# Designing a nanobody against CutA

The target is the divalent-cation tolerance protein CutA from Candidatus Poseidoniales.

Target sequence: MSITSIEDFMSSPLFMPEQLLIILTTLPSEWDEYRVGSFAQLLLESGAACIEYSPVQSVYRWEGQVTSSKEWKLEIKSSFSCKKRLLDVLSLHHPYDVPQLVYLSAETSELYATWASQDLPKDAGE

Starting nanobody, numbered sequentially along the chain: QVQLQESGGGLVQAGGSLRLSCAASGTTVSDKAMGWYRQAPGKEREFVATILSDGYLLYADSVKGRFTISRDNAKNTVYLQMNSLKPEDTAVYYCAVLDYDDDDDYDGYKYWGQGTQVTVSS

Here is the predicted structure of the unmutated complex.
Amino acid sequence: MSITSIEDFMSSPLFMPEQLLIILTTLPSEWDEYRVGSFAQLLLESGAACIEYSPVQSVYRWEGQVTSSKEWKLEIKSSFSCKKRLLDVLSLHHPYDVPQLVYLSAETSELYATWASQDLPKDAGE
Amino acid sequence: QVQLQESGGGLVQAGGSLRLSCAASGTTVSDKAMGWYRQAPGKEREFVATILSDGYLLYADSVKGRFTISRDNAKNTVYLQMNSLKPEDTAVYYCAVLDYDDDDDYDGYKYWGQGTQVTVSS
Repeated sequence: MSITSIEDFMSSPLFMPEQLLIILTTLPSEWDEYRVGSFAQLLLESGAACIEYSPVQSVYRWEGQVTSSKEWKLEIKSSFSCKKRLLDVLSLHHPYDVPQLVYLSAETSELYATWASQDLPKDAGE
Repeated sequence: QVQLQESGGGLVQAGGSLRLSCAASGTTVSDKAMGWYRQAPGKEREFVATILSDGYLLYADSVKGRFTISRDNAKNTVYLQMNSLKPEDTAVYYCAVLDYDDDDDYDGYKYWGQGTQVTVSS
């Protein structure tokens, strides 16, 4: 028996797109790569699966003026189970008073979603 | 209004211990992310220890195994037990709390205490 409609296919157990949390933020360019790496390590300890970072140029309005500055762009990938913990860490530890925090729900493969939710670090206070 | 008051700092010899307290008012500590930070002269404020809203604990590498963060919900107070103190632990120690608006878990407001001095002599 085959799936004969898109509705049947999408309700099938075999068609269940996995979900991934992606968080976007930026960090000050004054931080060297060691300090950015230490911040990323903290996020991994808090359950993030992968942190990618790169230099970026940001252009934005601030106090009525167009501003251009160098920053580090961070892209944080995680299962949704770690969302609150990562929000806590980002909100409490971020160097900016009003940081960029953009949250995306993304579809991913079952294999990648499984990997992203595996091997979460144990409580560091054990 | 949220207020945090640190206490328990002082002068201590290397190898000694201190316990810092952070008493909160205007919020409860039991379900909030809270942390200890420190700032040495001429340096930027740095992370020391955090207890997250779900109870998960984080420590800076430089203090792991020596410092312990805890909270006492009945006293609405968070503690930092500092053992095996070193001269490089000398700093002003601040506590902070992250207090979210009602049902909006995205906009946390961070509040700071006024700090307590810890001086570790060799």

Nothing here is measured in a lab: structures and outcomes alike are computed predictions.

## M34Y+G55Y+L57A+Y106E

The starting nanobody is our first working design. Its Y106, in CDR3, hydrogen-bonds to target K83 and rests against K83 and Y103. M34 in CDR1 only grazes target L92, while in CDR2, L57 grazes target A124 and G55 has no lasting partner.

The variant is predicted to engage the target far less strongly than the working design, and is dropped. No reliable bound arrangement emerges. Losing the packing of the Y106 ring may contribute, but four simultaneous replacements leave the cause open.

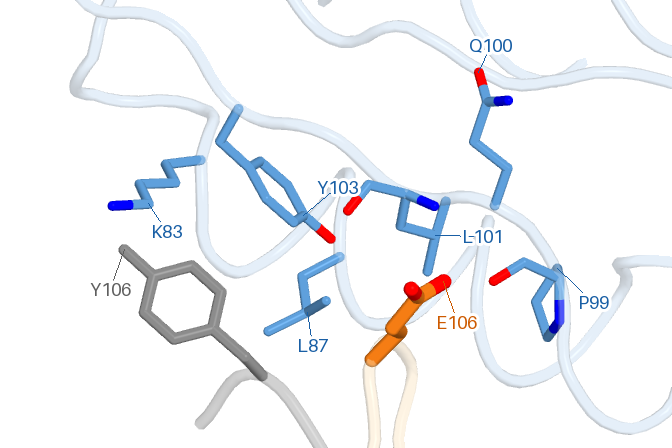
Y106E laid onto the working design's pose, with the old side chain gray, the new one orange, and target residues including K83, L87 and Y103 blue. Each close-up shows one of several predicted models, with close polar atoms joined by dashes; the discussion ignores those that don't recur across predictions.

## D102S

Binder D102 lies in CDR3 and makes no consistent contact with the target. Carrying D102S, the binder is essentially unchanged in predicted binding, so the working design stays.

The serine finds no partner either, which suggests that this charge matters little. Elsewhere, framework Y37 loses its hydrogen bond to the backbone of target L92, at no evident cost.

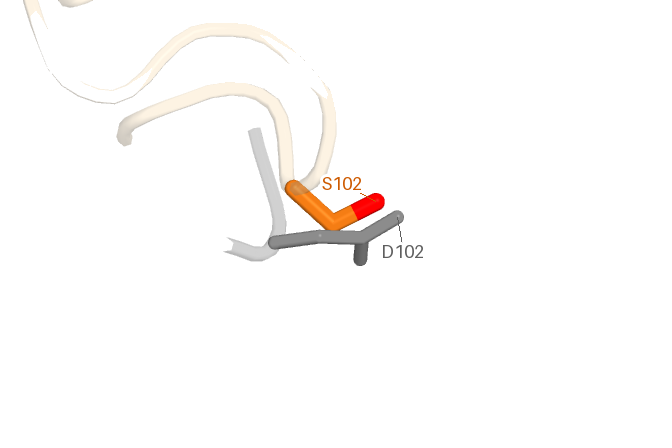
D102S, with no target residue near enough to draw.

## G55D

This replacement puts an acid on CDR2 residue G55, which has no steady target partner. Predicted affinity stays about level, and the glycine is retained.

The aspartate also stays clear of the target, probably explaining why its size and charge are tolerated. Binder Y37 again loses its bond to the target L92 backbone.

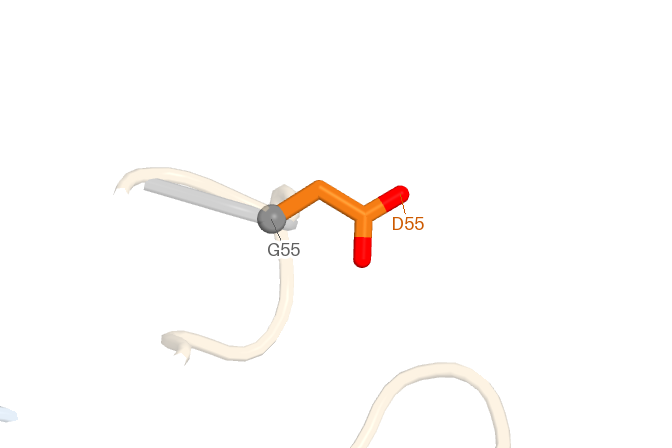
G55D, with no target residue within drawing range.

## L52Y+D54K+Y100W+D105E

In CDR2, L52 lies against target R85 and V89, and D54 forms a salt bridge with R85. In CDR3, Y100 touches target L87 and hydrogen-bonds to D88, while D105 brushes target K84 and L87.

These replacements render the modelled binder far less sticky toward the target, and none is kept. The complex cannot be placed with confidence. Plausibly, lysine at 54 repels target R85, and the larger rings at 52 and 100 crowd the helix that carries it, though no single effect is isolated.

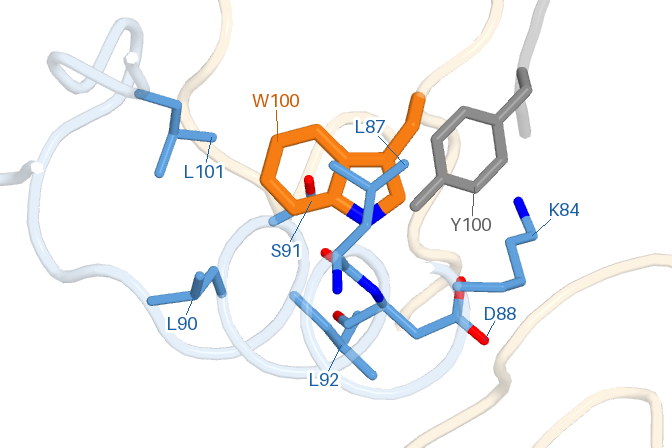
Y100W overlaid on the working design's pose, near target K84, L87, D88 and S91.

## A33G+S53D+L58A+Y59I

A33 in CDR1 sits against target D88. In CDR2, S53 hydrogen-bonds to D88 through both backbone and side chain, L58 leans on target L42, and Y59 has no stable contact. The prediction places this variant far below the working design, which stands.

Binder D53 forms a salt bridge with target K84 but lies close to the like charge of D88. G33 and A58 make only glancing contacts, and I59 makes no steady one. Nearby packing shifts: binder T50 and L52 gain contacts, but Y37, F47 and L52 lose their packing against target H93, L42 and V89, respectively. Repulsion and a thinner hydrophobic surface may together outweigh the new bridge.

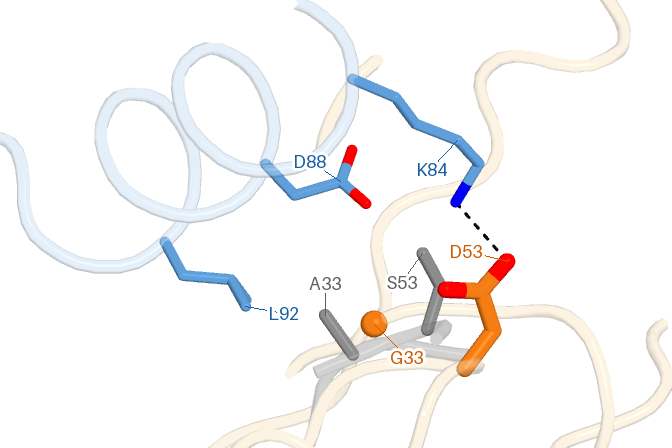
S53D and A33G with target K84, D88 and L92.

## L57K

L57 in CDR2 only skims target A124, near the end of that chain. Under L57K, computed affinity hardly moves, and the leucine stays.

The lysine makes no persistent contact, although target D123 is in the vicinity. An opposite charge nearby does not guarantee a salt bridge.

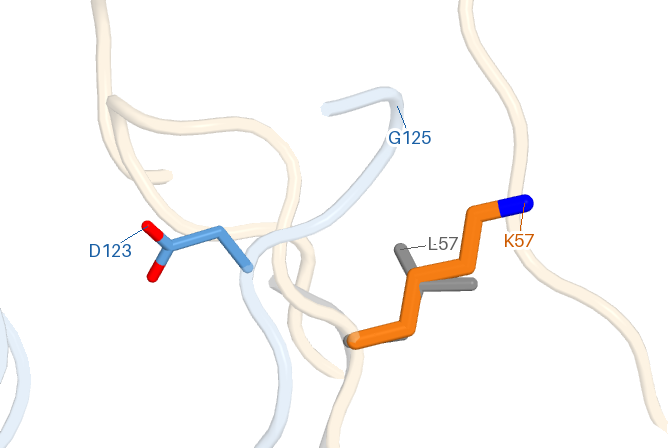
L57K with target D123 and G125.

## L57M

The same binder leucine, with its faint touch on target A124, now becomes methionine. The variant is predicted to engage the target about as strongly as the working design, and is not adopted.

Methionine holds no steady contact. With charged and nonpolar side chains faring alike, position 57 appears peripheral.

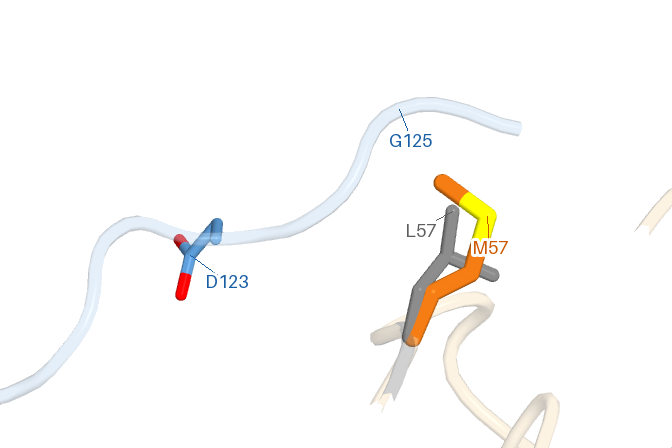
L57M with target D123 and G125.

## S53K+Y59F+L98W+Y100K

L98 in CDR3 nestles against target D88, S91 and L92. Binder S53 and Y100 both hydrogen-bond to D88, Y100 also touches target L87, and binder Y59 has no regular partner.

Carrying these replacements, the binder is severely impaired in predicted binding, and they are discarded. No dependable pose is available to inspect. Tryptophan may be too bulky for the space that leucine fills, and the lysines, though able to pair with target D88, could be repelled by K84 and R85 on the same helix.

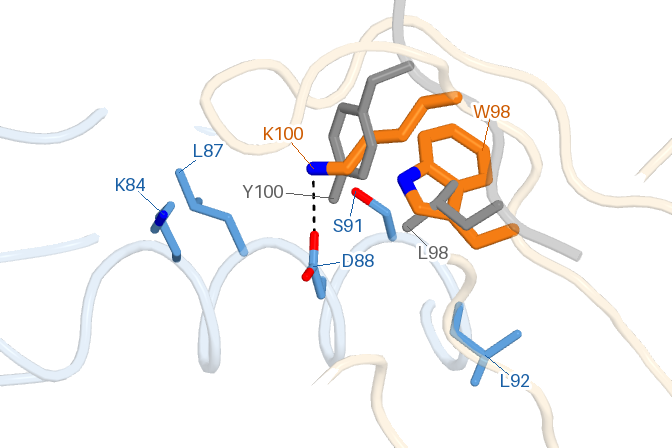
L98W and Y100K with target K84, L87, D88, S91 and L92.

## Y56S+D102S+Y106D+D107F

Y56 in CDR2 hydrogen-bonds to the backbone of target E45 and lies against R85. In CDR3, Y106 contacts target K83 and Y103, whereas D102 and D107 hold on to nothing in the target. For this variant, predicted affinity rises, and it becomes the working design.

Binder D106 forms a salt bridge with target K83, hydrogen-bonds to Y103, and touches both Y103 and L87. Binder F107 covers target L87, L101 and Y103, a hydrophobic patch well suited to an aromatic ring. S56 merely grazes target R85, and S102 remains free. Binder Y100 gains a hydrogen bond to target K84, while S53 loses its bonds to D88.

The new contacts at 106 and 107 are the likeliest source of the gain, especially as D102S alone is neutral, but their shares cannot be separated.

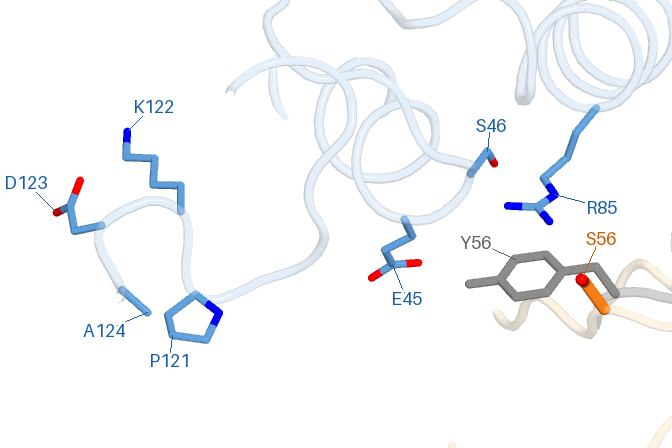
Y56S with target E45, S46, R85 and the stretch from P121 to A124.

## S56Y+L98M+Y100L+D106H

Binder S56, which grazes target R85, reverts to tyrosine. In CDR3, L98 rests on target D88, S91 and L92, Y100 hydrogen-bonds to K84 and D88, and D106 engages K83, L87 and Y103. The replacements leave the modelled binder much less sticky, so the working design is unchanged.

Y56 recovers its contacts with target E45 and R85 and reaches P121 through D123. However, M98 no longer packs against target D88, L100 cannot make tyrosine's hydrogen bonds, and H106 keeps only its contact with L87. Binder F107 also slips off target L87 and Y103. Added contacts in CDR2 apparently cannot make up for a loosened CDR3.

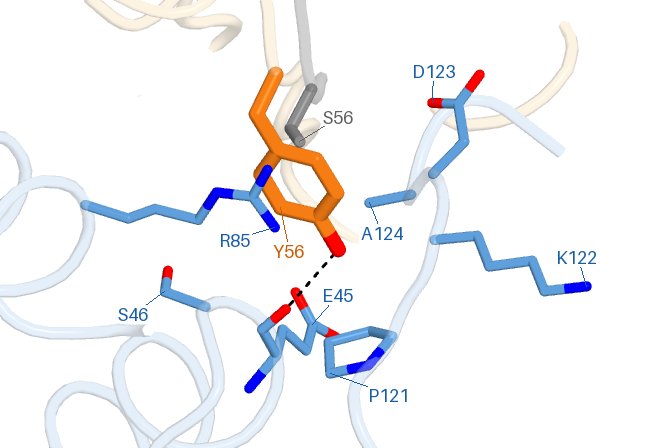
S56Y with target E45, S46, R85 and the stretch from P121 to A124.

## L58Y

L58 in CDR2 presses against L42 on a target helix. The prediction puts L58Y below the working design, and the leucine is kept.

Tyrosine touches more of the target, adding E45, S46 and V89, while binder Y37 shifts its packing from target H93 to L92. These contacts do not readily explain the decline. The larger ring may disturb the fit of its neighbours.

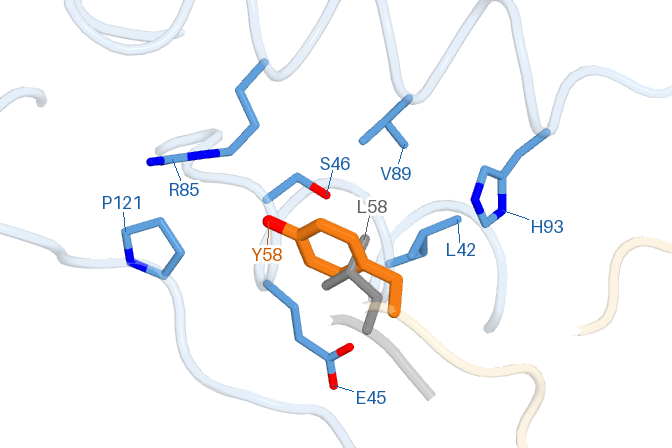
L58Y among target residues including L42, E45, S46 and V89.

## L52Y+Y100R+F107Y+K110H

Binder L52 contacts target R85 and V89, Y100 bonds to K84 and D88, and F107 covers L87, L101 and Y103. K110 in CDR3 lies along target L92 and hydrogen-bonds to its backbone.

Under these replacements, expected affinity moves sharply downward, and the variant is set aside. It has no convincing binding pose. Both variants containing L52Y behave this way, hinting that a ring fits poorly there, but both also replace Y100. An arginine at 100 could be repelled by target K84.

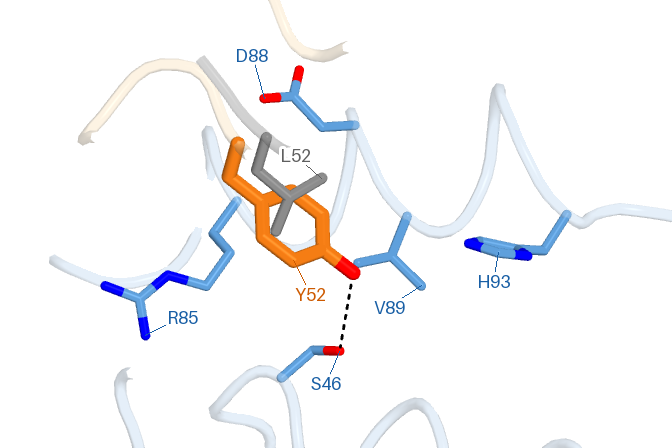
L52Y with target S46, R85, D88, V89 and H93.

## Y100S

Here binder Y100, the hydrogen-bond partner of target K84 and D88, is replaced alone. The variant is predicted to engage the target less strongly than the working design, so tyrosine remains.

Serine has a hydroxyl too, but makes no lasting contact. Binder S53 regains a bond to target D88 and Y37 gains packing on L92, without making up the difference. The ring probably serves to carry the hydroxyl far enough to reach the helix.

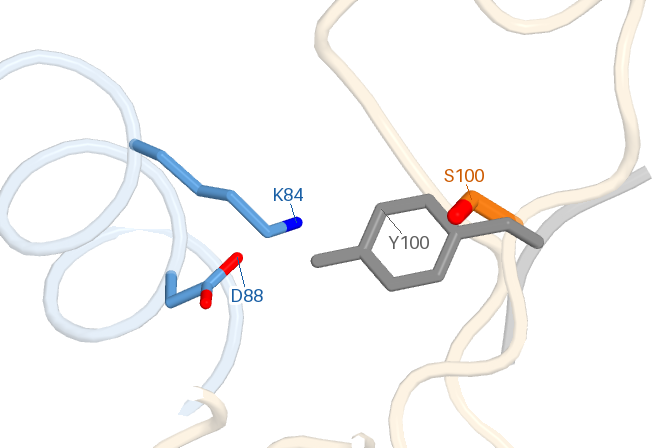
Y100S with target K84 and D88.

## K110R

Binder K110 touches target L92 and donates a hydrogen bond to its backbone. Carrying K110R, the binder is improved in predicted binding, and this becomes the working design.

Arginine keeps those contacts, adds hydrogen bonds to the backbones of target H94 and Y96, and forms a salt bridge with D97. Its longer reach and broad guanidinium group likely let it serve several acceptors in this loop at once. Elsewhere, binder Y37 gains packing on target L92, and framework K64 loses its salt bridge with target E45.

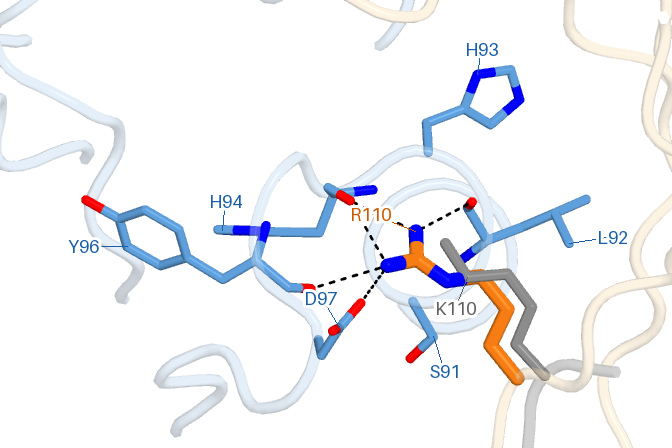
K110R with target residues including L92, H94, Y96 and D97.

## G55D

Binder G55 still has no steady target partner in the updated working design. With aspartate there, predicted affinity stays roughly level, and the replacement is not carried forward.

D55 again makes no firm contact. The same result in two backgrounds supports placing this position outside the interface.

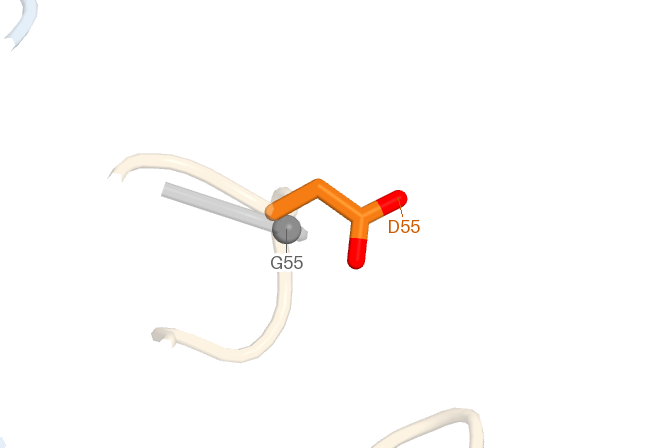
G55D, with no target residue close enough to show.

## D31N

D31 in CDR1 has no sustained contact with the target. D31N makes the modelled binder no more or less sticky to any clear degree, and the aspartate stays.

Asparagine removes the charge while keeping a similar shape, and is equally unengaged. The target seems indifferent to this charge.

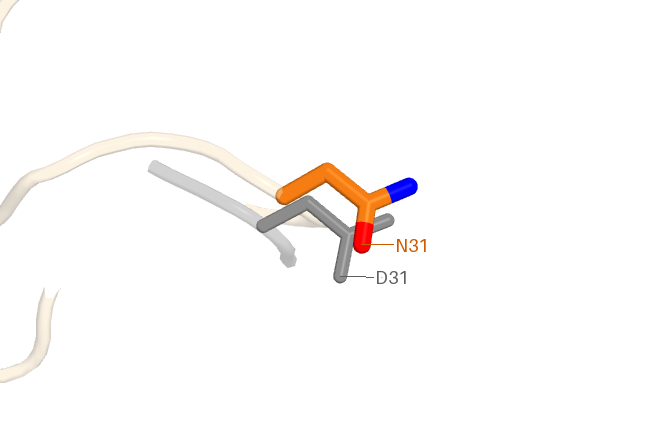
D31N, with no target residue near enough to include.

## R110Y

Binder R110 bonds to the backbones of target L92, H94 and Y96, lies against L92, and pairs with D97. The prediction ranks R110Y far below the working design, and arginine is retained.

No trustworthy pose remains after this single replacement. Tyrosine is uncharged and has only one hydroxyl to donate, so it probably cannot reproduce arginine's network, and its rigid ring may also crowd the site.

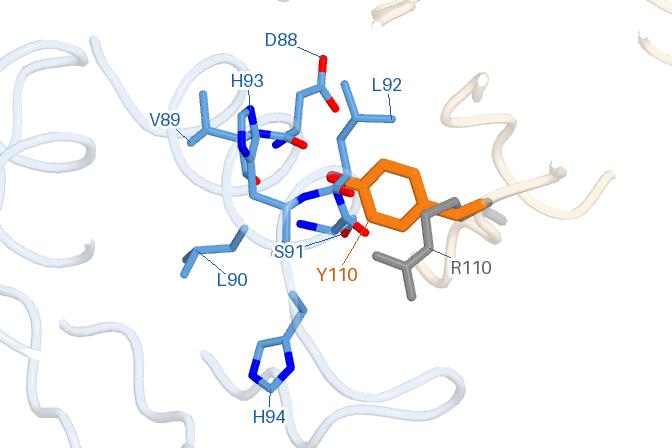
R110Y laid onto the working design's pose, beside target residues D88 through H94.

## The resulting design: Y56S+D102S+Y106D+D107F+K110R

The best design overall is predicted to bind far better than the starting nanobody, and its interface is modelled with confidence.

Final sequence: QVQLQESGGGLVQAGGSLRLSCAASGTTVSDKAMGWYRQAPGKEREFVATILSDGSLLYADSVKGRFTISRDNAKNTVYLQMNSLKPEDTAVYYCAVLDYDSDDDDFGYRYWGQGTQVTVSS

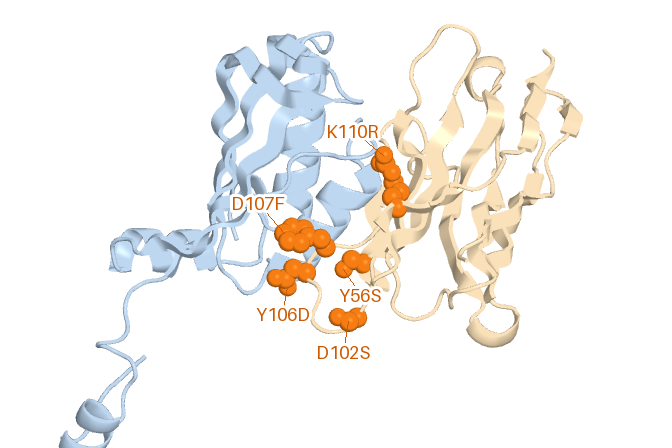
The whole final complex, with the target pale blue, the binder pale orange, and side chains that differ from the start as orange spheres.

## What CutA wants from a binder

The predictions favor a CDR3 that grips the target's K83–H93 helix and the loop and strand beyond it. Single replacements give the firmest evidence: arginine at binder position 110 for the backbone of target L92, H94 and Y96 and the charge of D97, and tyrosine at 100 to reach target D88. Aspartate at 106, facing target K83 and Y103, and phenylalanine at 107, covering L87, L101 and Y103, are supported as part of a group.

Around these, the favored design keeps leucines at binder positions 52, 58 and 98 against the target helices, although only 58 is tested alone. Binder A33 sits against target D88, while Y37, F47 and T50 gather around target H93. The binder's acids E44 and D54 pair with target R35 and R85, respectively.

The predictions disfavor tyrosine at binder positions 58 and 110 and serine at 100. Less certainly, they argue against larger rings at 52 and 98, an acid at 53 beside target D88, and a positive charge at 54 beside target R85. The single replacements tried at 31, 55, 57 and 102 make little predicted difference.